Student: The target is a DUF3726 domain-containing protein from Rhodobacterales.

Target sequence: MIYSLNEIEALARKAARGSGLSWGLAEEAGKAVRWLCANGFQGTELLTKLLSANDGKPYSDLAPQQIDDVWRARSGMLCPIILGALICDRADELGRGEPIKVGEVAMPLMLAPFASHAARSAGVTVTLEWQGAKLTLDGGAPGVQGDEAALHAARTTSVTLSQTDAAIFRSVPTERGRQLTPEILKTLEAFAQRTYAPATEASRAGAGAETDDD

Starting minibinder: MAEFLLSHPGVDDEESYEAAKRAFRKEAKRLGSPISLSAFVRVLSYLEEGDERFTDNFIRRYVLR

Modelled complex:
């Protein structure tokens, strides 16, 4: 079943929030999944795997412990949503030609929308690279190298993000990224359900708020 | 703007989150601030998670310089 990008973004935001990500990171996750799907990647599958793998883990386990030479989690793998937000905060460093090197990351393709945003913010082109995969990013449609399995890897031991002068040979996206299986939809809706108020509470909140707020 | 970002109360539901975004847009417009809404929501996330290292780094990079 093919979904609109608006539907995908909304579902991804709600699922990310339901999994325990803050409201701001959940909003960023929604945008990231939308970007992946718009460019023909399996963004909803990546999010489903990520949220399932991280379920019950505190932010402190998933964020970089240090941001000096190589960024690493305290233990285990970095969350690409948390890491992607931090990369955006350093867009000016990328623009000055300073690379970002990180250790083990879950679902590294999920970094691409954040890296693309950072590249646009800095007015440069960047490469995002891990074993078997390389993306060239400037805020527009990405240049993509690597087979499907390497691009959609569940983990990688390291990632490098750096400025490049390389020309981008842009991919033509397919609608495949907007296709959701019943299993993916069910899992993301289950995460999203964790954020909903009970029906009676939602009814009371909406009784004058949605349509009658000045 | 640095004072607005640092003084923001915690966000614990969707209503307060949307209110914080509205307050930021109003303040940014009043000050002519170049800080994007995307940058602001990342700061809110660091505050919600208690990650002051990244909040301090962001403010030094984008607000104070």
């Amino acid at each position: 079943m093919i979904y609109s990008l608006n539907e995908i973004e909304a579902l991804a935001r709600k699922a990310a929030r339901g999994s325990g990500l803050s409201w701001g990171l959940a909003e960023e996750a929604g945008k990231a999944v939308r970007w992946l799907c718009a460019n023909g990647f399996q963004g909803t599958e990546l999010l489903t795997k990520l949220l399932s793998a991280n379920d019950g883990k505190p932010y402190s386990d998933l964020a970089p412990q240090q941001i000096d030479d190589v960024w690493r989690a305290r233990s285990g793998m970095l969350c690409p949503i948390i890491l992607g937000a931090l990369i955006c905060d350093r867009a000016d460093e990328l623009g000055r030609g300073e690379p970002i090197k990180v250790g083990e990351v879950a679902m590294p393709l999920m970094l691409a929308p954040f890296a693309s945003h950072a590249a646009r913010s800095a007015g440069v082109t960047v490469t995002l690279e891990w074993q078997g995969a390389k993306l060239t990013l400037d805020g527009g449609a990405p240049g993509v190298q690597g087979d499907e399995a390497a691009l959609h890897a569940a983990r990688t031991t390291s990632v490098t993000l750096s400025q490049t002068d390389a020309a981008i040979f842009r991919s033509v996206p397919t609608e495949r990224g907007r296709q959701l299986t019943p299993e993916i939809l069910k899992t993301l809706e289950a995460f999203a359900q964790r954020t909903y108020a009970p029906a009676t509470e939602a009814s009371r909140a909406g009784a004058g708020a949605e349509t009658d707020d000045d | 703007m640095a004072e607005f970002l640092l003084s923001h109360p915690g966000v614990d539901d969707e209503e307060s989150y949307e209110a914080a975004k509205r307050a930021f847009r109003k303040e940014a417009k009043r000050l002519g601030s170049p800080i994007s809404l995307s940058a602001f929501v990342r700061v809110l996330s660091y505050l919600e998670e208690g990650d002051e290292r990244f909040t301090d780094n962001f403010i030094r990079r984008y607000v104070l310089r």

All structures and effects on binding here are computational predictions, not measurements.

The first candidate is D13L, at a binder loop residue that only grazes the target's W23. What is its effect on binding?

Tutor: Negative, and strongly so, by prediction. The variant has no reliable pose. So faint a contact does not explain this; perhaps the loop's shape depends on a polar residue.

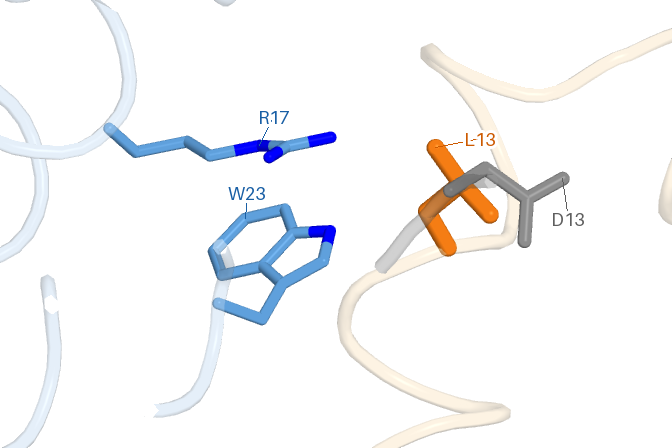
D13L beside target R17 and W23, with the old side chain gray, the new one orange and target residues blue. Dashes in these pictures mark polar contacts in a single prediction; only those that persist from model to model count as bonds in the text.

Student: Binder N57, in helix 4, hardly reaches target R90. Is my colleague right that N57D binds more poorly than the incumbent, our best design so far?

Tutor: No, it is predicted to bind more strongly and becomes the incumbent. D57 forms a salt bridge with R90, so complementary charge is the likely reason.

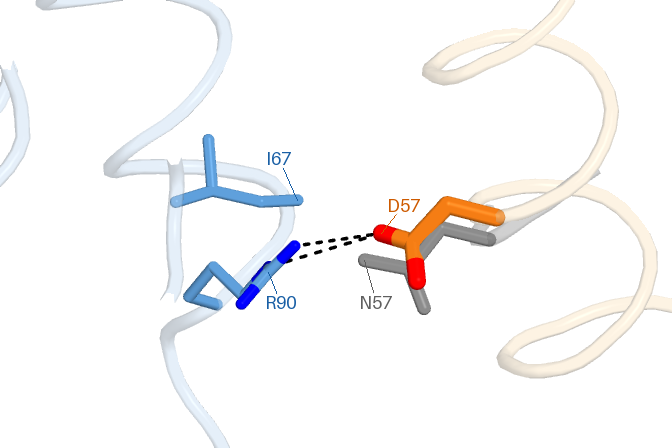
N57D with target I67 and R90.

Student: Binder E18 forms a salt bridge with target R13 near the like-charged E27, while binder F58 brushes target D89. Does E18G with F58N disrupt association?

Tutor: Yes, severely in the prediction, leaving no dependable pose. Glycine removes the charge and may loosen helix 2, but F58N could also contribute.

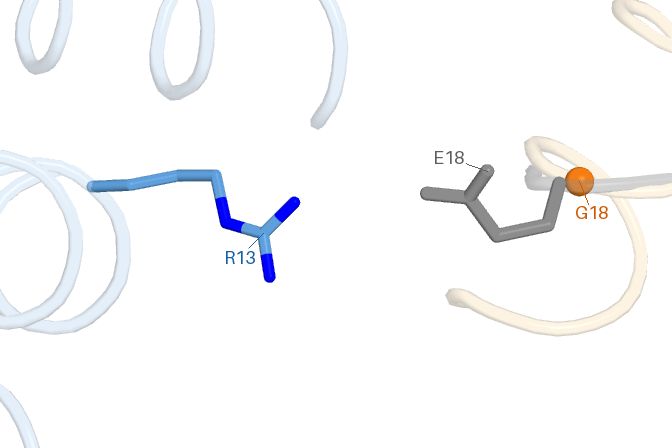
E18G, laid onto the earlier design's pose, with target R13.

Student: What is the effect of D12L with Y17A? Binder D12 skims target R17 and W23; Y17 lies against target W23, G24 and E27, hydrogen bonding to the last.

Tutor: Negative, as modelled. L12 gains a backbone hydrogen bond to R17, but A17 reaches only W23, and binder E18 loses its bridge to R13. Removing the ring plausibly costs packing, though neither substitution is isolated.

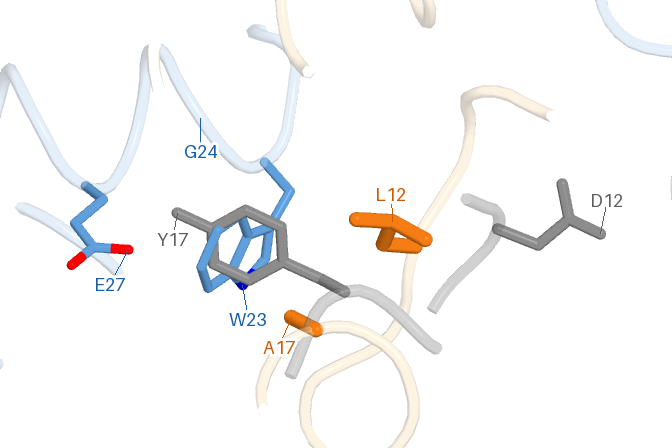
Y17A and D12L with target W23, G24 and E27.

Student: D12P with Y17F replaces those same residues. My colleague expects weaker binding. Do you agree?

Tutor: No, predicted binding is stronger, and both substitutions join N57D in the incumbent. P12 stays at the fringe, while F17 gives up the hydrogen bond, keeps the packing and adds target R13. The ring may matter more than the hydroxyl, or proline may steady the loop.

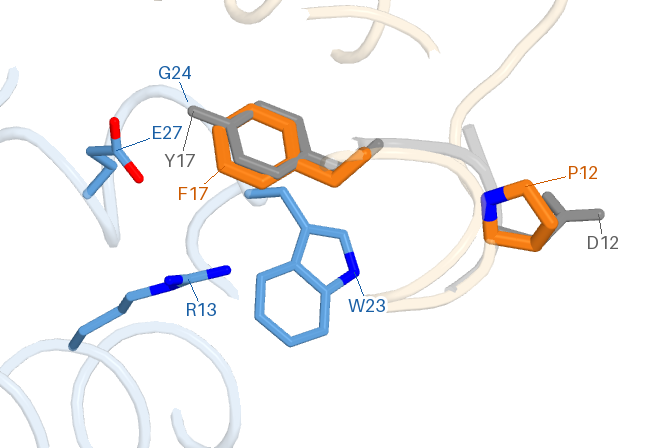
Y17F and D12P with target R13, W23, G24 and E27.

Student: Binder V11 and E14 both rest on target W23, and E14 forms a salt bridge with target R13. Does V11M with E14P disrupt association?

Tutor: Yes, computed association weakens. M11 makes a backbone hydrogen bond to W23 and P14 still touches it, but binder positions 14, 17 and 18 all lose R13, which may explain the decline.

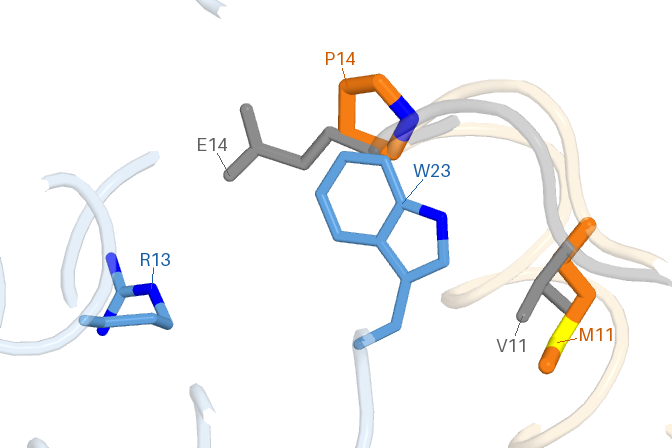
E14P and V11M with target R13 and W23.

Student: Binder R42, in helix 3, packs against target E28, A85 and C88 and forms a salt bridge with D89. What is the verdict on R42V?

Tutor: Strongly negative, the prediction says. Valine retains only A85, and binder R61 loses its bridges to target D92 and E93. Arginine's reach and charge both seem important.

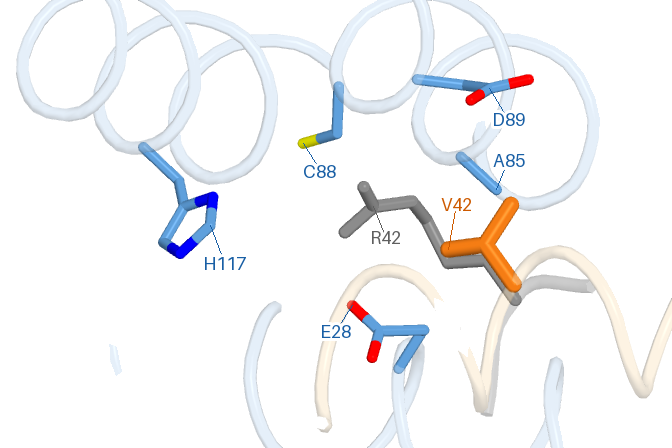
R42V with target E28, A85, C88, D89 and H117.

Student: In the binder's loops, V11 leans on target W23, and D51 touches and hydrogen bonds to target Y59. Is V11T with D51M a poorer binder, as my colleague thinks?

Tutor: Yes, the prediction agrees. T11 scarcely meets W23, and M51 contacts Y59 without the hydrogen bond. Either loss could be responsible.

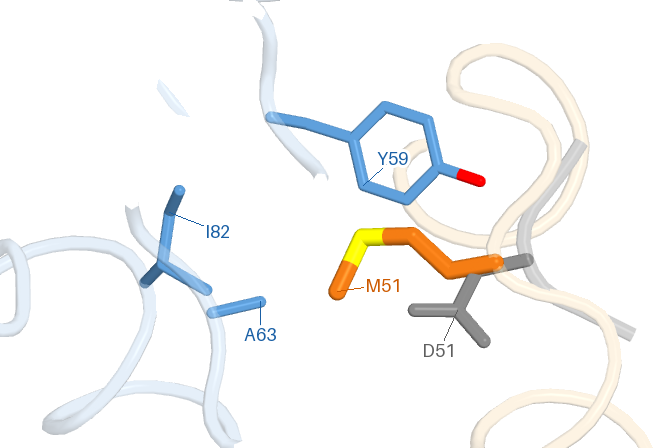
D51M with target Y59, A63 and I82.

Student: Does D13V with Y46Q disrupt association? Binder D13 grazes target W23, while Y46 sits against target L86 and D89 and hydrogen bonds to D89.

Tutor: Yes, predicted association falls sharply, with no trustworthy pose. Losing tyrosine's packing may hurt, but so may another hydrophobic residue at position 13, given D13L.

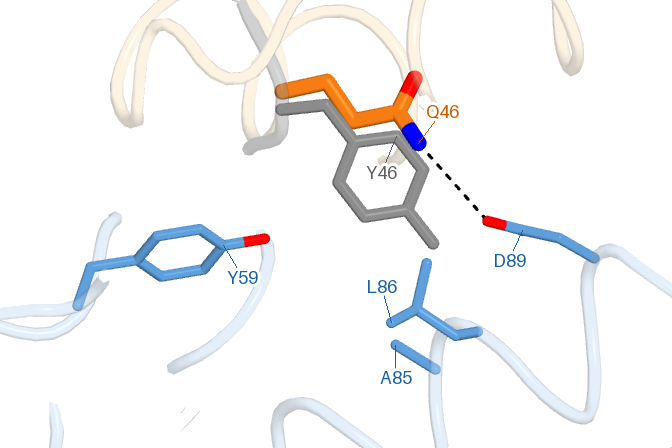
Y46Q with target Y59, A85, L86 and D89.

Student: Binder F17 covers target R13, W23, G24 and E27. Binder R61 lies against target R90 and forms salt bridges with D92 and E93. What is the effect of F17V with R61T?

Tutor: Very negative, as computed. V17 keeps only W23, and T61 makes no lasting contact. Both side chains seem too short to fill the old roles, though their shares of the damage are unknown.

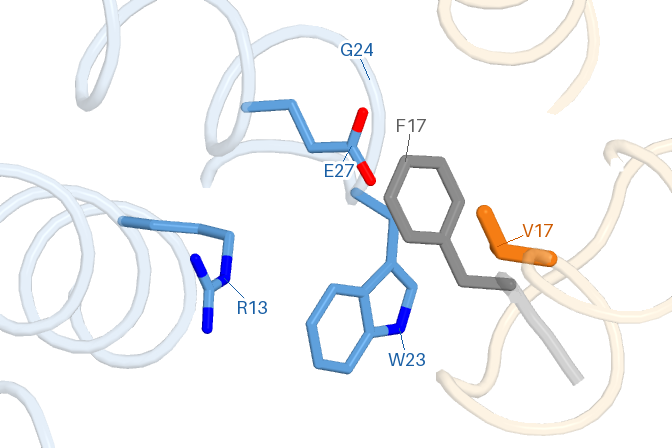
F17V with target R13, W23, G24 and E27.

Student: Binder E49, in helix 3, rests against target Y59. My colleague suspects E49D weakens binding. What is your opinion?

Tutor: Your colleague matches the prediction. D49 still meets Y59, but neighbouring binder E48 loses its packing against target S22. Since the charge is unchanged, shorter reach or aspartate's poorer fit in helices may be the cause.

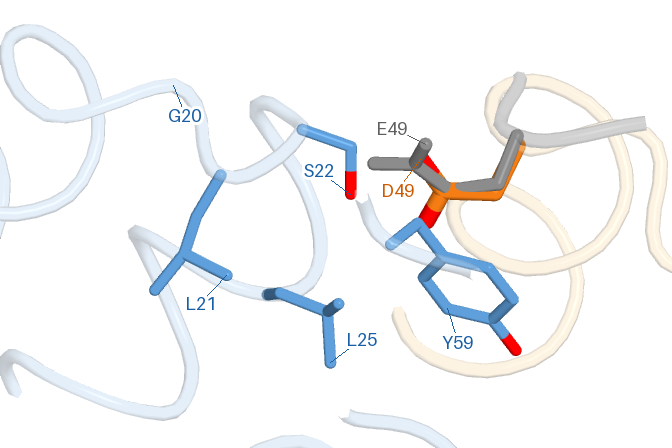
E49D with target G20, L21, S22, L25 and Y59.

Student: Binder E18 and D57 pair with target R13 and R90, respectively. Does E18Q with D57K disrupt association?

Tutor: Yes, the modelled loss is large. Q18 has no stable contact, and K57 finds a salt bridge with target D68 but puts positive charge beside R90. The new bridge apparently cannot replace the old pairings.

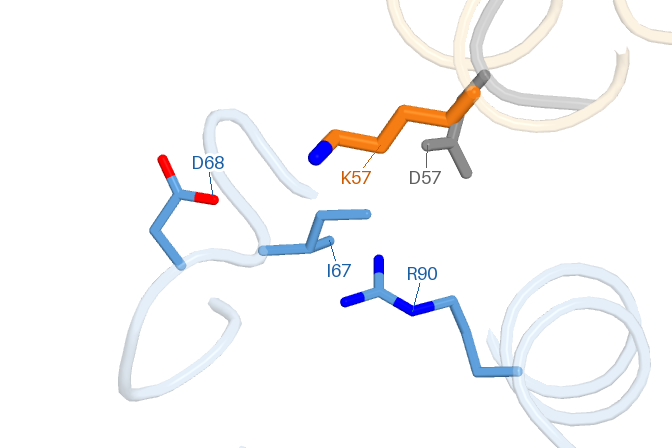
D57K with target I67, D68 and R90.

Student: In helix 3, binder S38 hydrogen bonds to target E28, and S45 nestles against target G24 and L25. How does S38D with S45Y affect binding?

Tutor: Very negatively, by prediction, despite new contacts. D38 pairs with target K31, and Y45 adds target Y59, A85 and a hydrogen bond to the I82 backbone. These contacts do not explain the result; crowding by tyrosine or repulsion between D38 and E28 might.

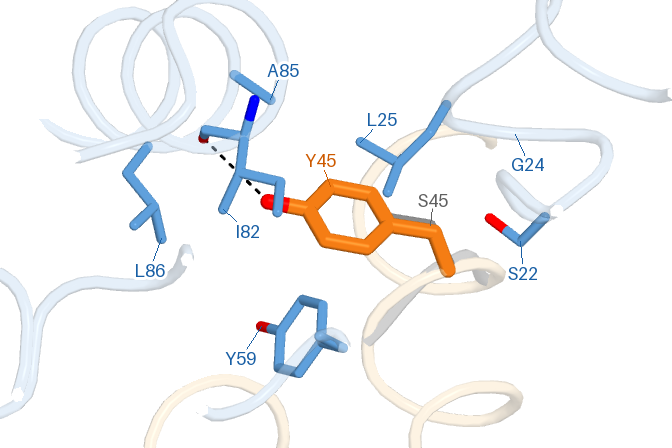
S45Y with target G24, L25, Y59, I82 and A85.

Student: What about E18P alone, replacing a binder glutamate that pairs with target R13? My colleague expects poorer binding.

Tutor: Yes, it is predicted to be far poorer. P18 holds no steady contact, and binder E14 and F17 also lose R13. Every candidate replacing E18 fares badly, suggesting its charge matters, although proline may additionally distort the helix.

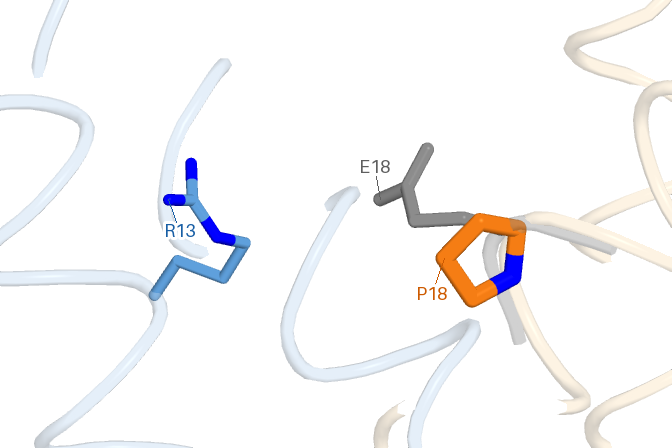
E18P with target R13.

Student: Binder P12 skims target R17 and W23, and F54, in helix 4, packs against target I67 and L86. Does P12D with F54G disrupt association?

Tutor: Yes, weaker association is expected. D12 remains peripheral, G54 hardly reaches L86, and binder Y62 lets go of target D89. Uncovering the hydrophobic patch is a plausible cost, though reverting position 12 may contribute.

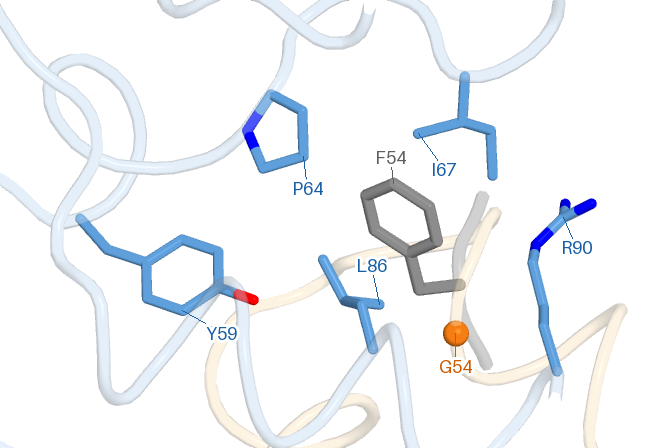
F54G with target Y59, P64, I67, L86 and R90.

Student: Binder F17 contacts target R13, W23, G24 and E27, and E49 touches target Y59. What is the effect of F17Y with E49H?

Tutor: Negative, as predicted. Y17 regains the hydrogen bond to E27 but loses R13, while H49 adds packing with target L21 and S22 and hydrogen bonds to S22. This fits a preference for phenylalanine at 17, glutamate at 49, or both.

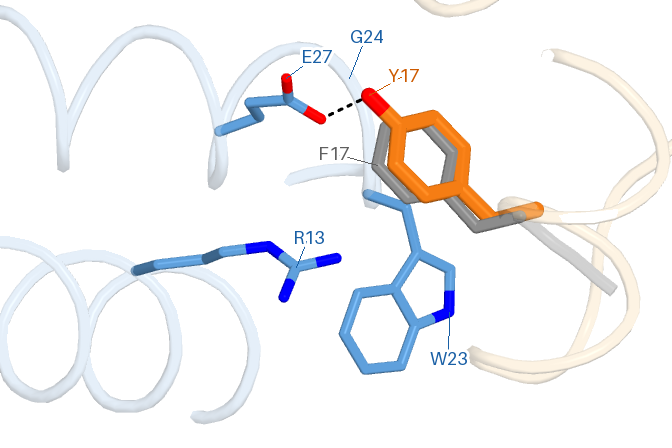
F17Y with target R13, W23, G24 and E27.

Student: Binder V43 has no persistent target contact, and S45 sits against target G24 and L25. Is my colleague right that V43F with S45G binds more poorly?

Tutor: No, it is modelled to bind more strongly, and both substitutions enter the incumbent. F43 stays out of contact, G45 makes a backbone hydrogen bond to target S22, and binder V41 and Y46 gain contacts. Glycine may let helix 3 settle closer, but F43 could act within the binder.

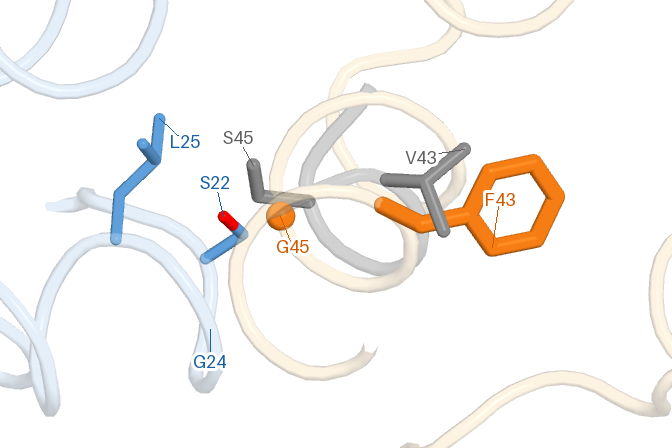
S45G and V43F with target S22, G24 and L25.

Student: Does D13N, at the binder loop residue grazing target W23, disrupt association?

Tutor: No, predicted association is essentially unaffected, so the incumbent keeps D13. N13 touches W23 just as lightly. Set beside leucine and valine, this suggests a small polar side chain matters more here than charge.

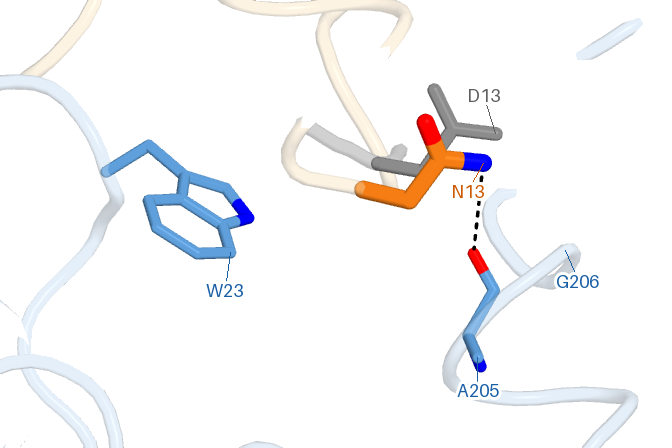
D13N with target W23, A205 and G206.

Student: Which design is best overall?

Tutor: The one carrying D12P, Y17F, V43F, S45G and N57D. It is predicted to bind far better than the starting design, with a confidently modelled interface.

Final sequence: MAEFLLSHPGVPDEESFEAAKRAFRKEAKRLGSPISLSAFVRFLGYLEEGDERFTDDFIRRYVLR

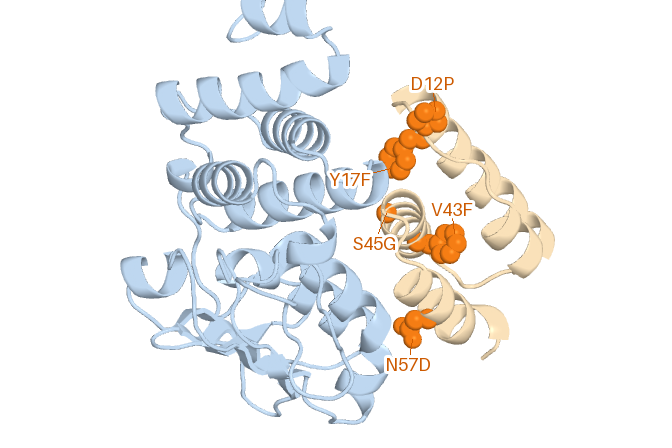
The final complex, with the target pale blue, the binder pale orange and side chains that differ from the start as orange spheres.

Student: What does this target want from a binder?

Tutor: Around target R13 and W23, the predictions favor glutamates at binder positions 14 and 18 and an aromatic ring at 17, with phenylalanine alongside P12 doing best. Elsewhere they favor complementary charges: binder R42 against target D89 and binder D57 against target R90, each supported by a single substitution. Glutamate also outperforms aspartate at binder position 49.

Paired substitutions give less certain support to a tiny residue at binder position 45, aromatic Y46 and F54 around target L86, binder D51 hydrogen bonding to target Y59, and binder R61 reaching target D92 and E93.

The predictions argue against shortening those large side chains, putting proline at binder position 14 or 18, or placing bulk at 45 or positive charge at 57. They also favor keeping position 13 small and polar, even though it scarcely touches the target.